# Substitutions in an antibody Fv against pyrroline-5-carboxylate reductase

This site on pyrroline-5-carboxylate reductase from Enterobacterales mixes exposed aromatic rings and prolines with charged side chains. A binder has to cover the nonpolar surface while leaving the charges either hydrated or paired.

Target sequence: MKRIGILGVDAVTEELIRGLFQAVPDALVFLWPGNSERAQKLAREFPCWTMDNQQSVIDEADIIIISVANDALN

Starting Fv: VH: QVQLVQSGAEVKKPGASVKVSCKGSGYTFTLNNIHWVRQAPGQRLEWIGEIIHNINVIKYNQKFKGRVTLTVDISASTAYMELSSLRSEDTAVYYCARIPVNPAFAEEYIWGQGTLVTVSS VL: DVVMTQSPLSLPVTPGEPASISCRSSQSLRVTKGNDALNWYLQKPGQSPQLLIYGASNRFSGVPDRFSGSGSGTDFTLKISRVEAEDVGVYYCMQNLQAPFTFGQGTKVEIK

Structure prediction before any mutation:
Amino acid sequence: MKRIGILGVDAVTEELIRGLFQAVPDALVFLWPGNSERAQKLAREFPCWTMDNQQSVIDEADIIIISVANDALN
Amino acid sequence: QVQLVQSGAEVKKPGASVKVSCKGSGYTFTLNNIHWVRQAPGQRLEWIGEIIHNINVIKYNQKFKGRVTLTVDISASTAYMELSSLRSEDTAVYYCARIPVNPAFAEEYIWGQGTLVTVSS
Amino acid sequence: DVVMTQSPLSLPVTPGEPASISCRSSQSLRVTKGNDALNWYLQKPGQSPQLLIYGASNRFSGVPDRFSGSGSGTDFTLKISRVEAEDVGVYYCMQNLQAPFTFGQGTKVEIK
């Protein structure tokens, strides 16, 4: 069973999560930040768990994906 | 208030097919993740499968693979389970359900009332 | 497949006395720290299954506080602190961590 952590929940990581569940339907995904409308929608639709802090995601996941902030692109 | 309302009881002969409907009600209801479960007389509950409509993923219990078709009609707010090549051991009450893994959505644990399907010659 | 094993399979009780039902899984049901993918259902005679406990220990809305769930990993327990007549029926544990989702054999609770 795949345990995937996502740090940064945006449109790009949402598409990755949707594609992940198409390819690996039994995956578990751990999200931070969890308080956005996008993060809550994903947690309702998929076995995604919104976490309280970054360390909780790191502690639960075997693989971590970090989203690049828009500020880093500017 | 969200509810899952299923179609009525069916009597079928061996070799036939049955299609059970599961209508969601409630203004904001979505049929994205719908599970199907059955219970033969005197037996434990048995998971049939799950449809995740928005990514076109269907999970089947291998016991039913090849005989079960799960679909969703979003415009009618209705999920369907079709079971083909019916046998007498398929006699059971069939349920649709929402079964979230994430406890943050515990209020979305909803089961339909069940549909009795009887297969007899 | 994850095998769910309940014990006992039959549990005659006297009203007002406690009851305890064990459920074991062939694999860990842990999702996160403090969250296991284990549900308890009661099926009363002639009715659909009713959710009692989700996430191993959380009471579903409207479930009386005499019901409590505990355990983690592979070992889980449902306790009824004082059995009442309306508690008669078959209790099932179910894992919802990985497909196929699987149920225990059921524990029939009845008044002796």

All structures and changes in binding described here are computed, not measured. Numbering is sequential along each chain. Binder residues are marked heavy or light, and unmarked residues belong to the target. Each round modifies the best design so far, and only improvements are carried forward.

## Round 1

The heavy chain takes I to G at position 55, K to Y at position 59 and V to Y at position 101. This variant is predicted to bind about as well as the start.

Glycine gives up packing against R18, F21, Q22 and F46, and heavy Y59 loses the salt bridge to D26. New contacts may compensate: heavy Y59 hydrogen-bonds to the F21 backbone, heavy Y101 reaches P47, and heavy H53 bonds to R18 and E45.

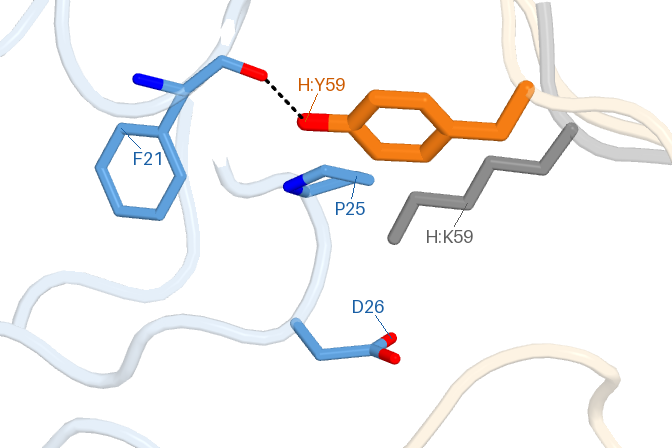
Heavy K to Y at position 59 beside F21, P25 and D26, with the old side chain gray, the new one orange and target residues blue. Each close-up shows one of several predicted models, with close polar atoms joined by dashes; some don't hold up in repeat predictions, and the text doesn't count them.

## Round 2

If V to L at heavy position 57 and L to W at light position 97 are introduced, binding is expected to weaken.

Heavy L57 keeps P25 but loses Q22, while light W97 reaches only the existing partners, M1 and L28. The added bulk appears to buy nothing, although either substitution could be responsible.

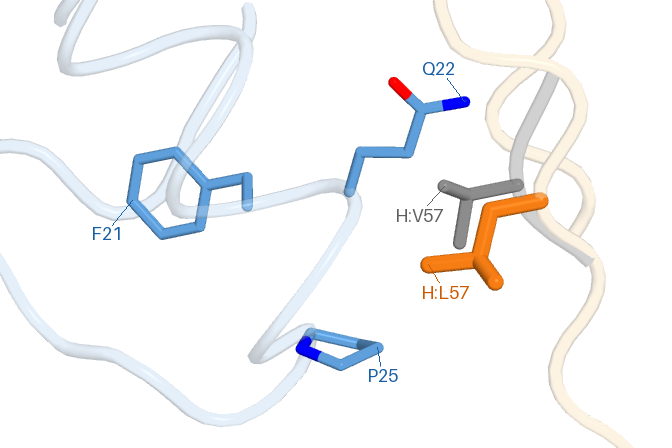
Heavy V to L at position 57, with F21, Q22 and P25.

## Round 3

Modelled with I to Y at heavy position 52 and E to D at heavy position 108, the Fv appears to bind more strongly. Both are kept.

Isoleucine only grazes F46, whereas the tyrosine ring lies against F46 and P47, natural partners for an aromatic face. The shorter heavy D108 retains the salt bridge to R44, and heavy E107 now joins it. Either effect may explain the gain.

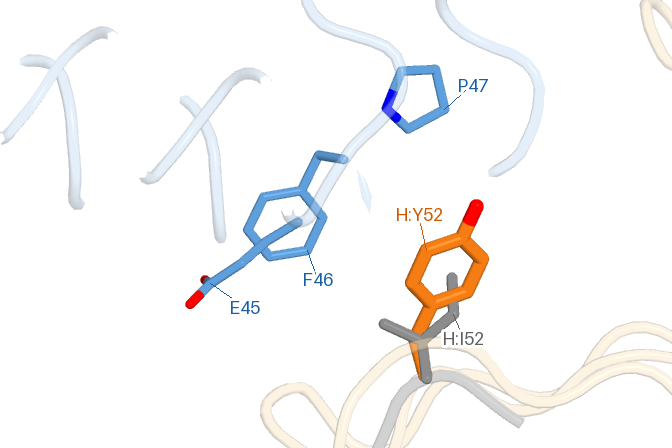
Heavy I to Y at position 52, with E45, F46 and P47.

## Round 4

The substitutions are K to F at heavy position 59, P to I at heavy position 103 and R to Y at light position 30. Against the best design so far, the predicted hold is neither firmer nor looser.

Salt bridges to D26 and E60 disappear, and heavy I103 finds no partner. However, heavy F59 still covers P25, and light Y30 hydrogen-bonds to E60 without placing a positive charge near R3, plausibly an even trade.

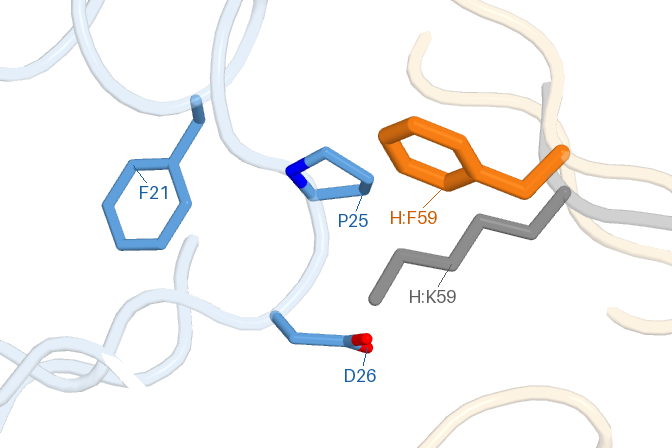
Heavy K to F at position 59, with F21, P25 and D26.

## Round 5

After I to Q at heavy position 55 and P to W at heavy position 103, modelled binding falls.

Glutamine gains a hydrogen bond to E45 but stops packing against R18, F21 and Q22, a patch that seems to prefer a hydrocarbon. Heavy W103 meets W49, but heavy V101 leaves it, and heavy Y52 loses P47.

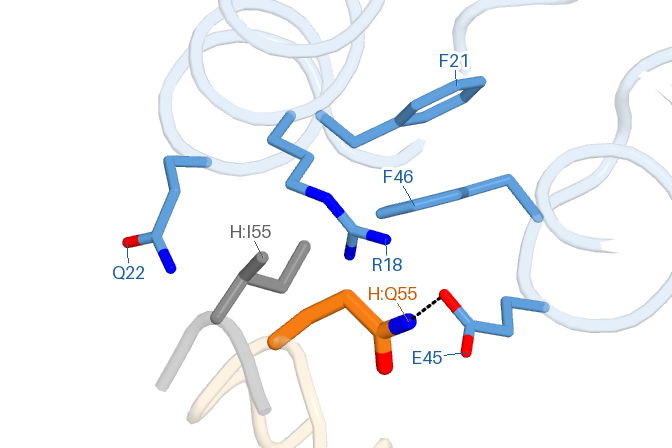
Heavy I to Q at position 55, with R18, F21, Q22, E45 and F46.

## Round 6

In the light chain, T to I at position 32, N to D at position 35 and Q to H at position 98 are together predicted to be neutral.

Light D35 adds a hydrogen bond to W49, while light I32 keeps F30 and E60 but loses M51. These changes may cancel. Light H98 touches M1, as glutamine does.

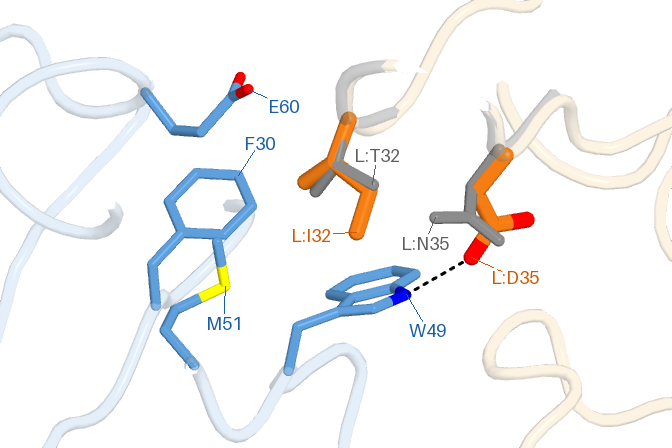
Light T to I at position 32 and N to D at position 35, with F30, W49, M51 and E60.

## Round 7

The variant with V to P at heavy position 101 and A to S at light position 99 roughly matches the best design so far in predicted binding.

Proline exchanges contact with W49 for P47. Serine forms hydrogen bonds to D26, which may do little more than replace bonds to water.

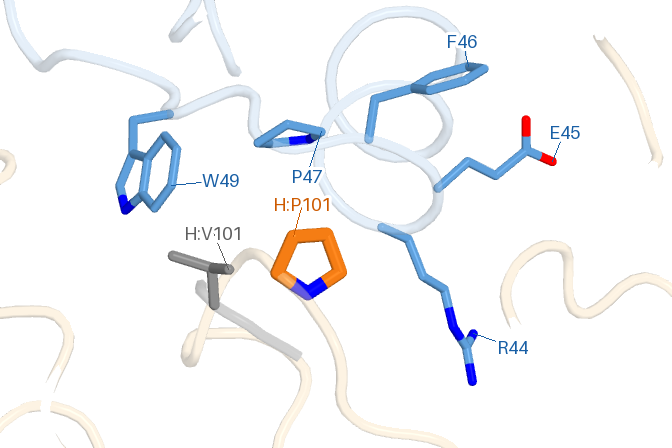
Heavy V to P at position 101, with R44, E45, F46, P47 and W49.

## Round 8

If the heavy chain takes N to Y at position 32 and F to E at position 105, the prediction is impaired binding.

Packing by heavy F105 against A43 and R44 is lost, as are the salt bridges from heavy E107 and D108 to R44. Another carboxylate may overcrowd this acidic loop. Heavy Y32 reaches R44 but gives up a hydrogen bond to the E45 backbone.

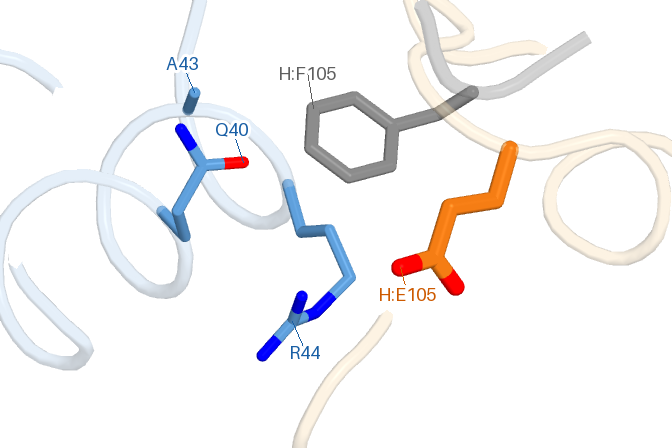
Heavy F to E at position 105, with Q40, A43 and R44.

## Round 9

With N to L at heavy position 54, I to N at heavy position 55 and R to N at light position 30, the modelled complex appears much weaker.

Leucine cannot keep the hydrogen bond to E45, heavy N55 retains only F46 as a packing partner, and light N30 loses the E60 salt bridge. These losses probably add up.

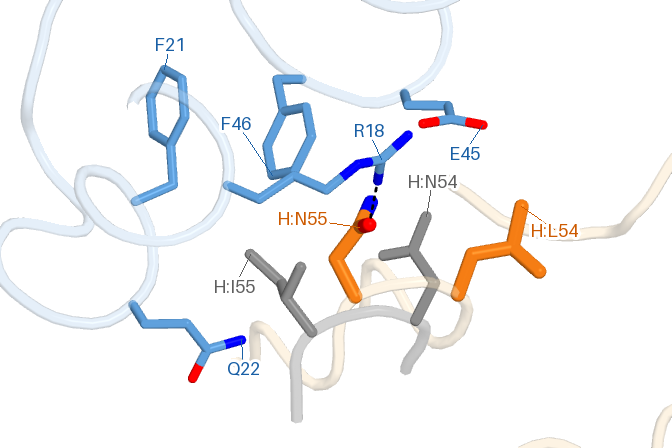
Heavy N to L at position 54 and I to N at position 55, with R18, F21, Q22, E45 and F46.

## Round 10

This round combines I to L at heavy position 55, R to N at light position 30 and Q to V at light position 98. The computed hold is looser than that of the best design so far.

Leucine preserves most of isoleucine's contacts but misses F21. The E60 salt bridge is again absent, and light V98 scarcely reaches M1. Any of these could contribute.

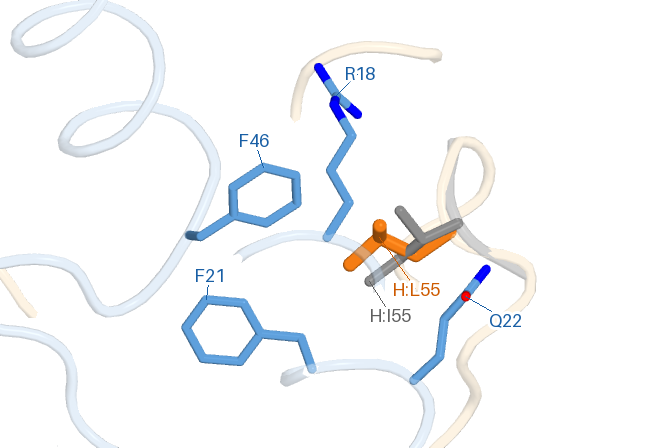
Heavy I to L at position 55, with R18, F21, Q22 and F46.

## Round 11

After N to G at heavy position 32 and R to D at light position 30, modelled binding drops sharply.

Glycine loses the hydrogen bond to the E45 backbone. Aspartate cannot pair with E60 and seems too short to exploit R3. Together with the tolerated tyrosine of round 4, this suggests that reaching E60 matters more than positive charge itself.

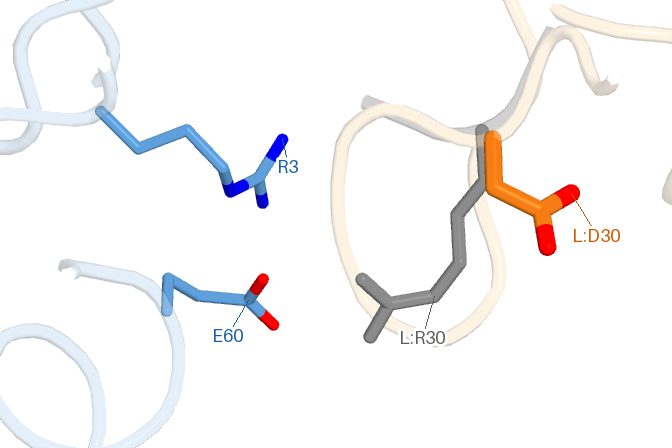
Light R to D at position 30, with R3 and E60.

## Round 12

Applied together, N to Y at heavy position 102, V to Y at light position 31 and L to F at light position 97 are predicted to be highly detrimental.

The original residues contact the C48 backbone, W49, R3 and L28. Larger rings may not fit there, but the variant cannot be placed reliably on the target, so contacts cannot settle the cause.

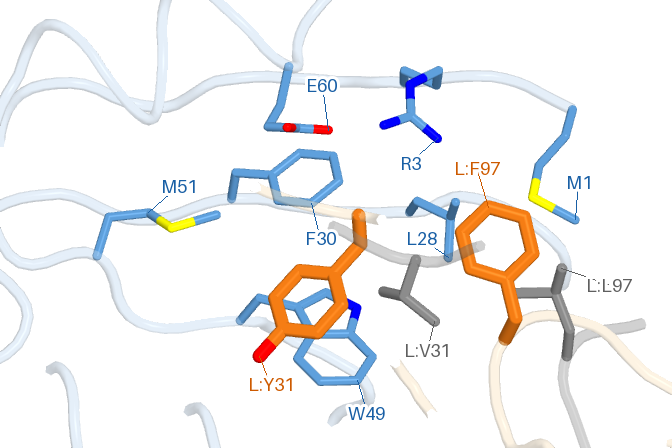
Light V to Y at position 31 and L to F at position 97, near M1, R3, L28, F30 and W49.

## Round 13

The light chain takes T to S at position 32, A to L at position 37 and Q to K at position 98. This variant is predicted to bind more strongly and becomes the best design so far.

Leucine reaches W49, which alanine does not. Serine releases F30 and M51, but light V31 takes up F30, and heavy V101 adds P47. Light K98 loses steady contact with M1. Better coverage of the aromatic surface is a plausible source of the gain.

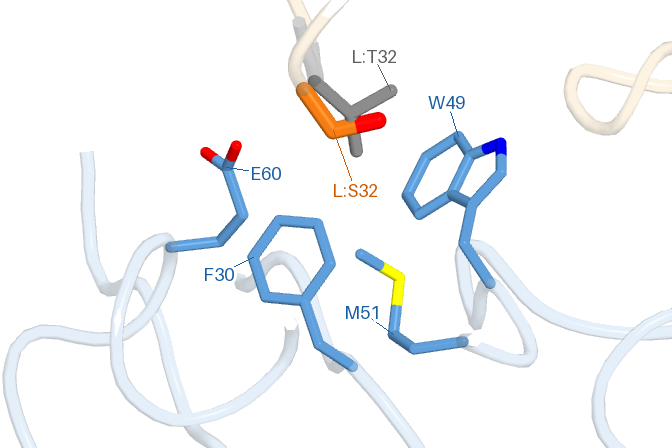
Light T to S at position 32, with F30, W49, M51 and E60.

## Round 14

If the heavy chain receives V to I at position 101, F to Y at position 105 and D to S at position 108, binding is expected to suffer greatly.

Isoleucine and tyrosine preserve their predecessors' contacts, and tyrosine adds Q40. Serine, however, removes a salt bridge to R44, and heavy Y52 slips off P47. The lost charge pair is a likely contributor, though it is not tested alone.

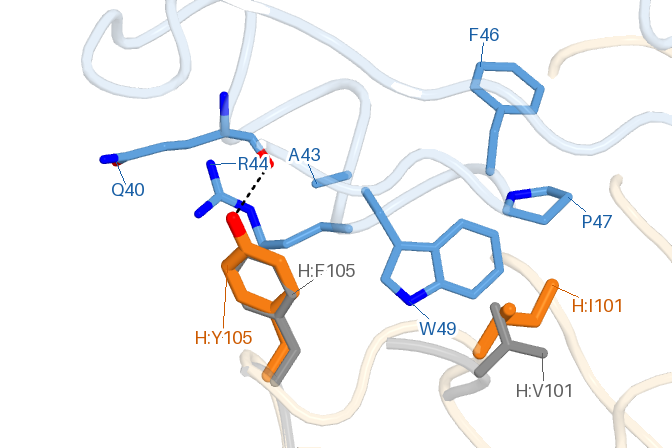
Heavy F to Y at position 105 and V to I at position 101, near Q40, A43, R44, P47 and W49.

## Round 15

Modelled with V to P at heavy position 101 and P to G at heavy position 103, the Fv appears to be a stronger binder. Both are kept.

Heavy P101 leaves W49 to lie against F46 and P47, while heavy N102 gains packing and a backbone hydrogen bond with W49. Glycine makes no lasting contact. The same proline brings no net gain in round 7, so glycine's flexibility or the altered light chain may help the loop settle.

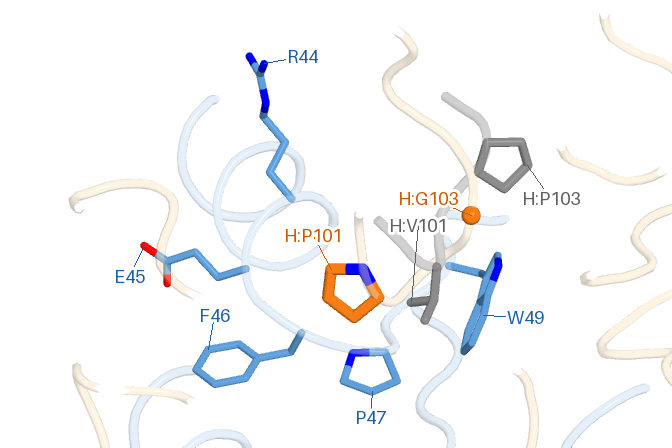
Heavy V to P at position 101 and P to G at position 103, near F46, P47 and W49.

## Round 16

With E to V at heavy position 107 and K to F at light position 33, the predicted hold is far looser than that of the best design so far.

Valine cannot reproduce glutamate's salt bridge to R44, and phenylalanine replaces a residue whose backbone bonds to E60. No dependable binding geometry emerges, leaving the cause uncertain.

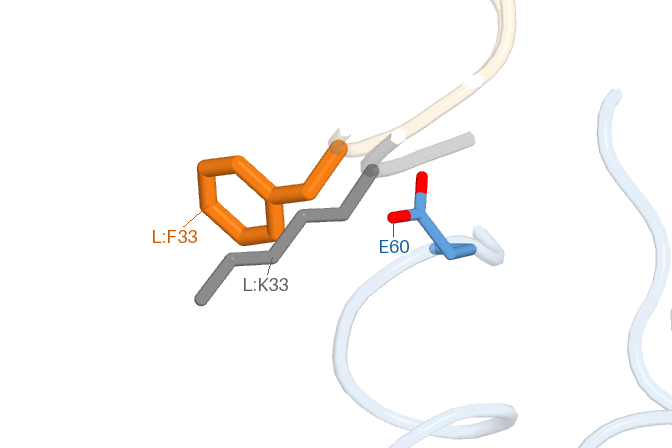
Light K to F at position 33 near E60, with the variant overlaid on the earlier design's pose.

## Round 17

After V to I at heavy position 57 and F to G at heavy position 105, computed binding declines steeply.

Isoleucine trades Q22 and P25 for F21. Glycine uncovers A43 and R44, heavy E107 loses its salt bridge, and heavy N102 loses its backbone bond to W49. As in round 8, the missing ring may normally support its neighbours.

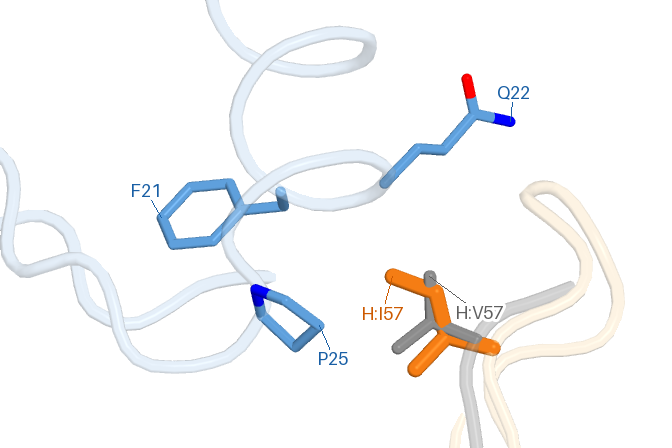
Heavy V to I at position 57, with F21, Q22 and P25.

## The resulting design

The best design overall is that of round 15, which also carries the substitutions of rounds 3 and 13. It is predicted to bind far better than the start.

Final Fv: VH: QVQLVQSGAEVKKPGASVKVSCKGSGYTFTLNNIHWVRQAPGQRLEWIGEIYHNINVIKYNQKFKGRVTLTVDISASTAYMELSSLRSEDTAVYYCARIPPNGAFAEDYIWGQGTLVTVSS VL: DVVMTQSPLSLPVTPGEPASISCRSSQSLRVSKGNDLLNWYLQKPGQSPQLLIYGASNRFSGVPDRFSGSGSGTDFTLKISRVEAEDVGVYYCMQNLKAPFTFGQGTKVEIK

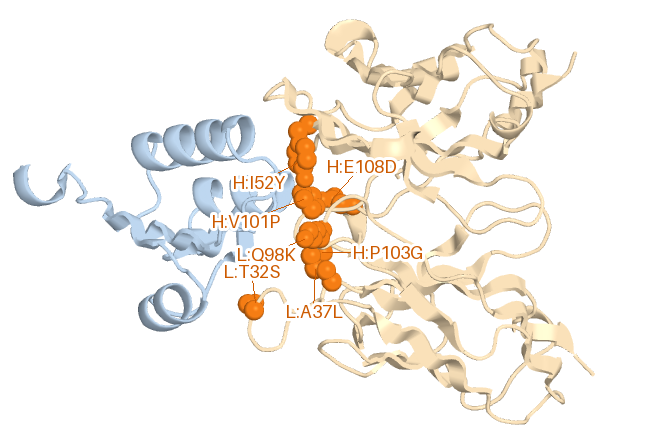
The final complex, with the target pale blue, the binder pale orange and side chains that differ from the start as orange spheres.

## What the target wants from a binder

Because substitutions always come in groups, individual preferences are inferred. The predictions favor nonpolar cover for the target's rings: heavy Y52 and P101 on F46 and P47, heavy I55 and V57 around F21, Q22 and P25, and light V31 and L37 on W49. Heavy N102 supplies hydrogen bonds to the target backbone, with a flexible glycine beside it.

Around R44, the predictions favor an aromatic ring at heavy position 105 and acids at heavy positions 107 and 108. E60 calls for a long hydrogen-bond donor at light position 30, such as arginine or tyrosine. The salt bridge from heavy K59 to D26 appears replaceable.

The changes to avoid are removing the ring or either acid near R44, placing short polar residues at light position 30 or amides at heavy position 55, enlarging heavy V57, and introducing aromatic rings together at heavy position 102 and light positions 31 and 97.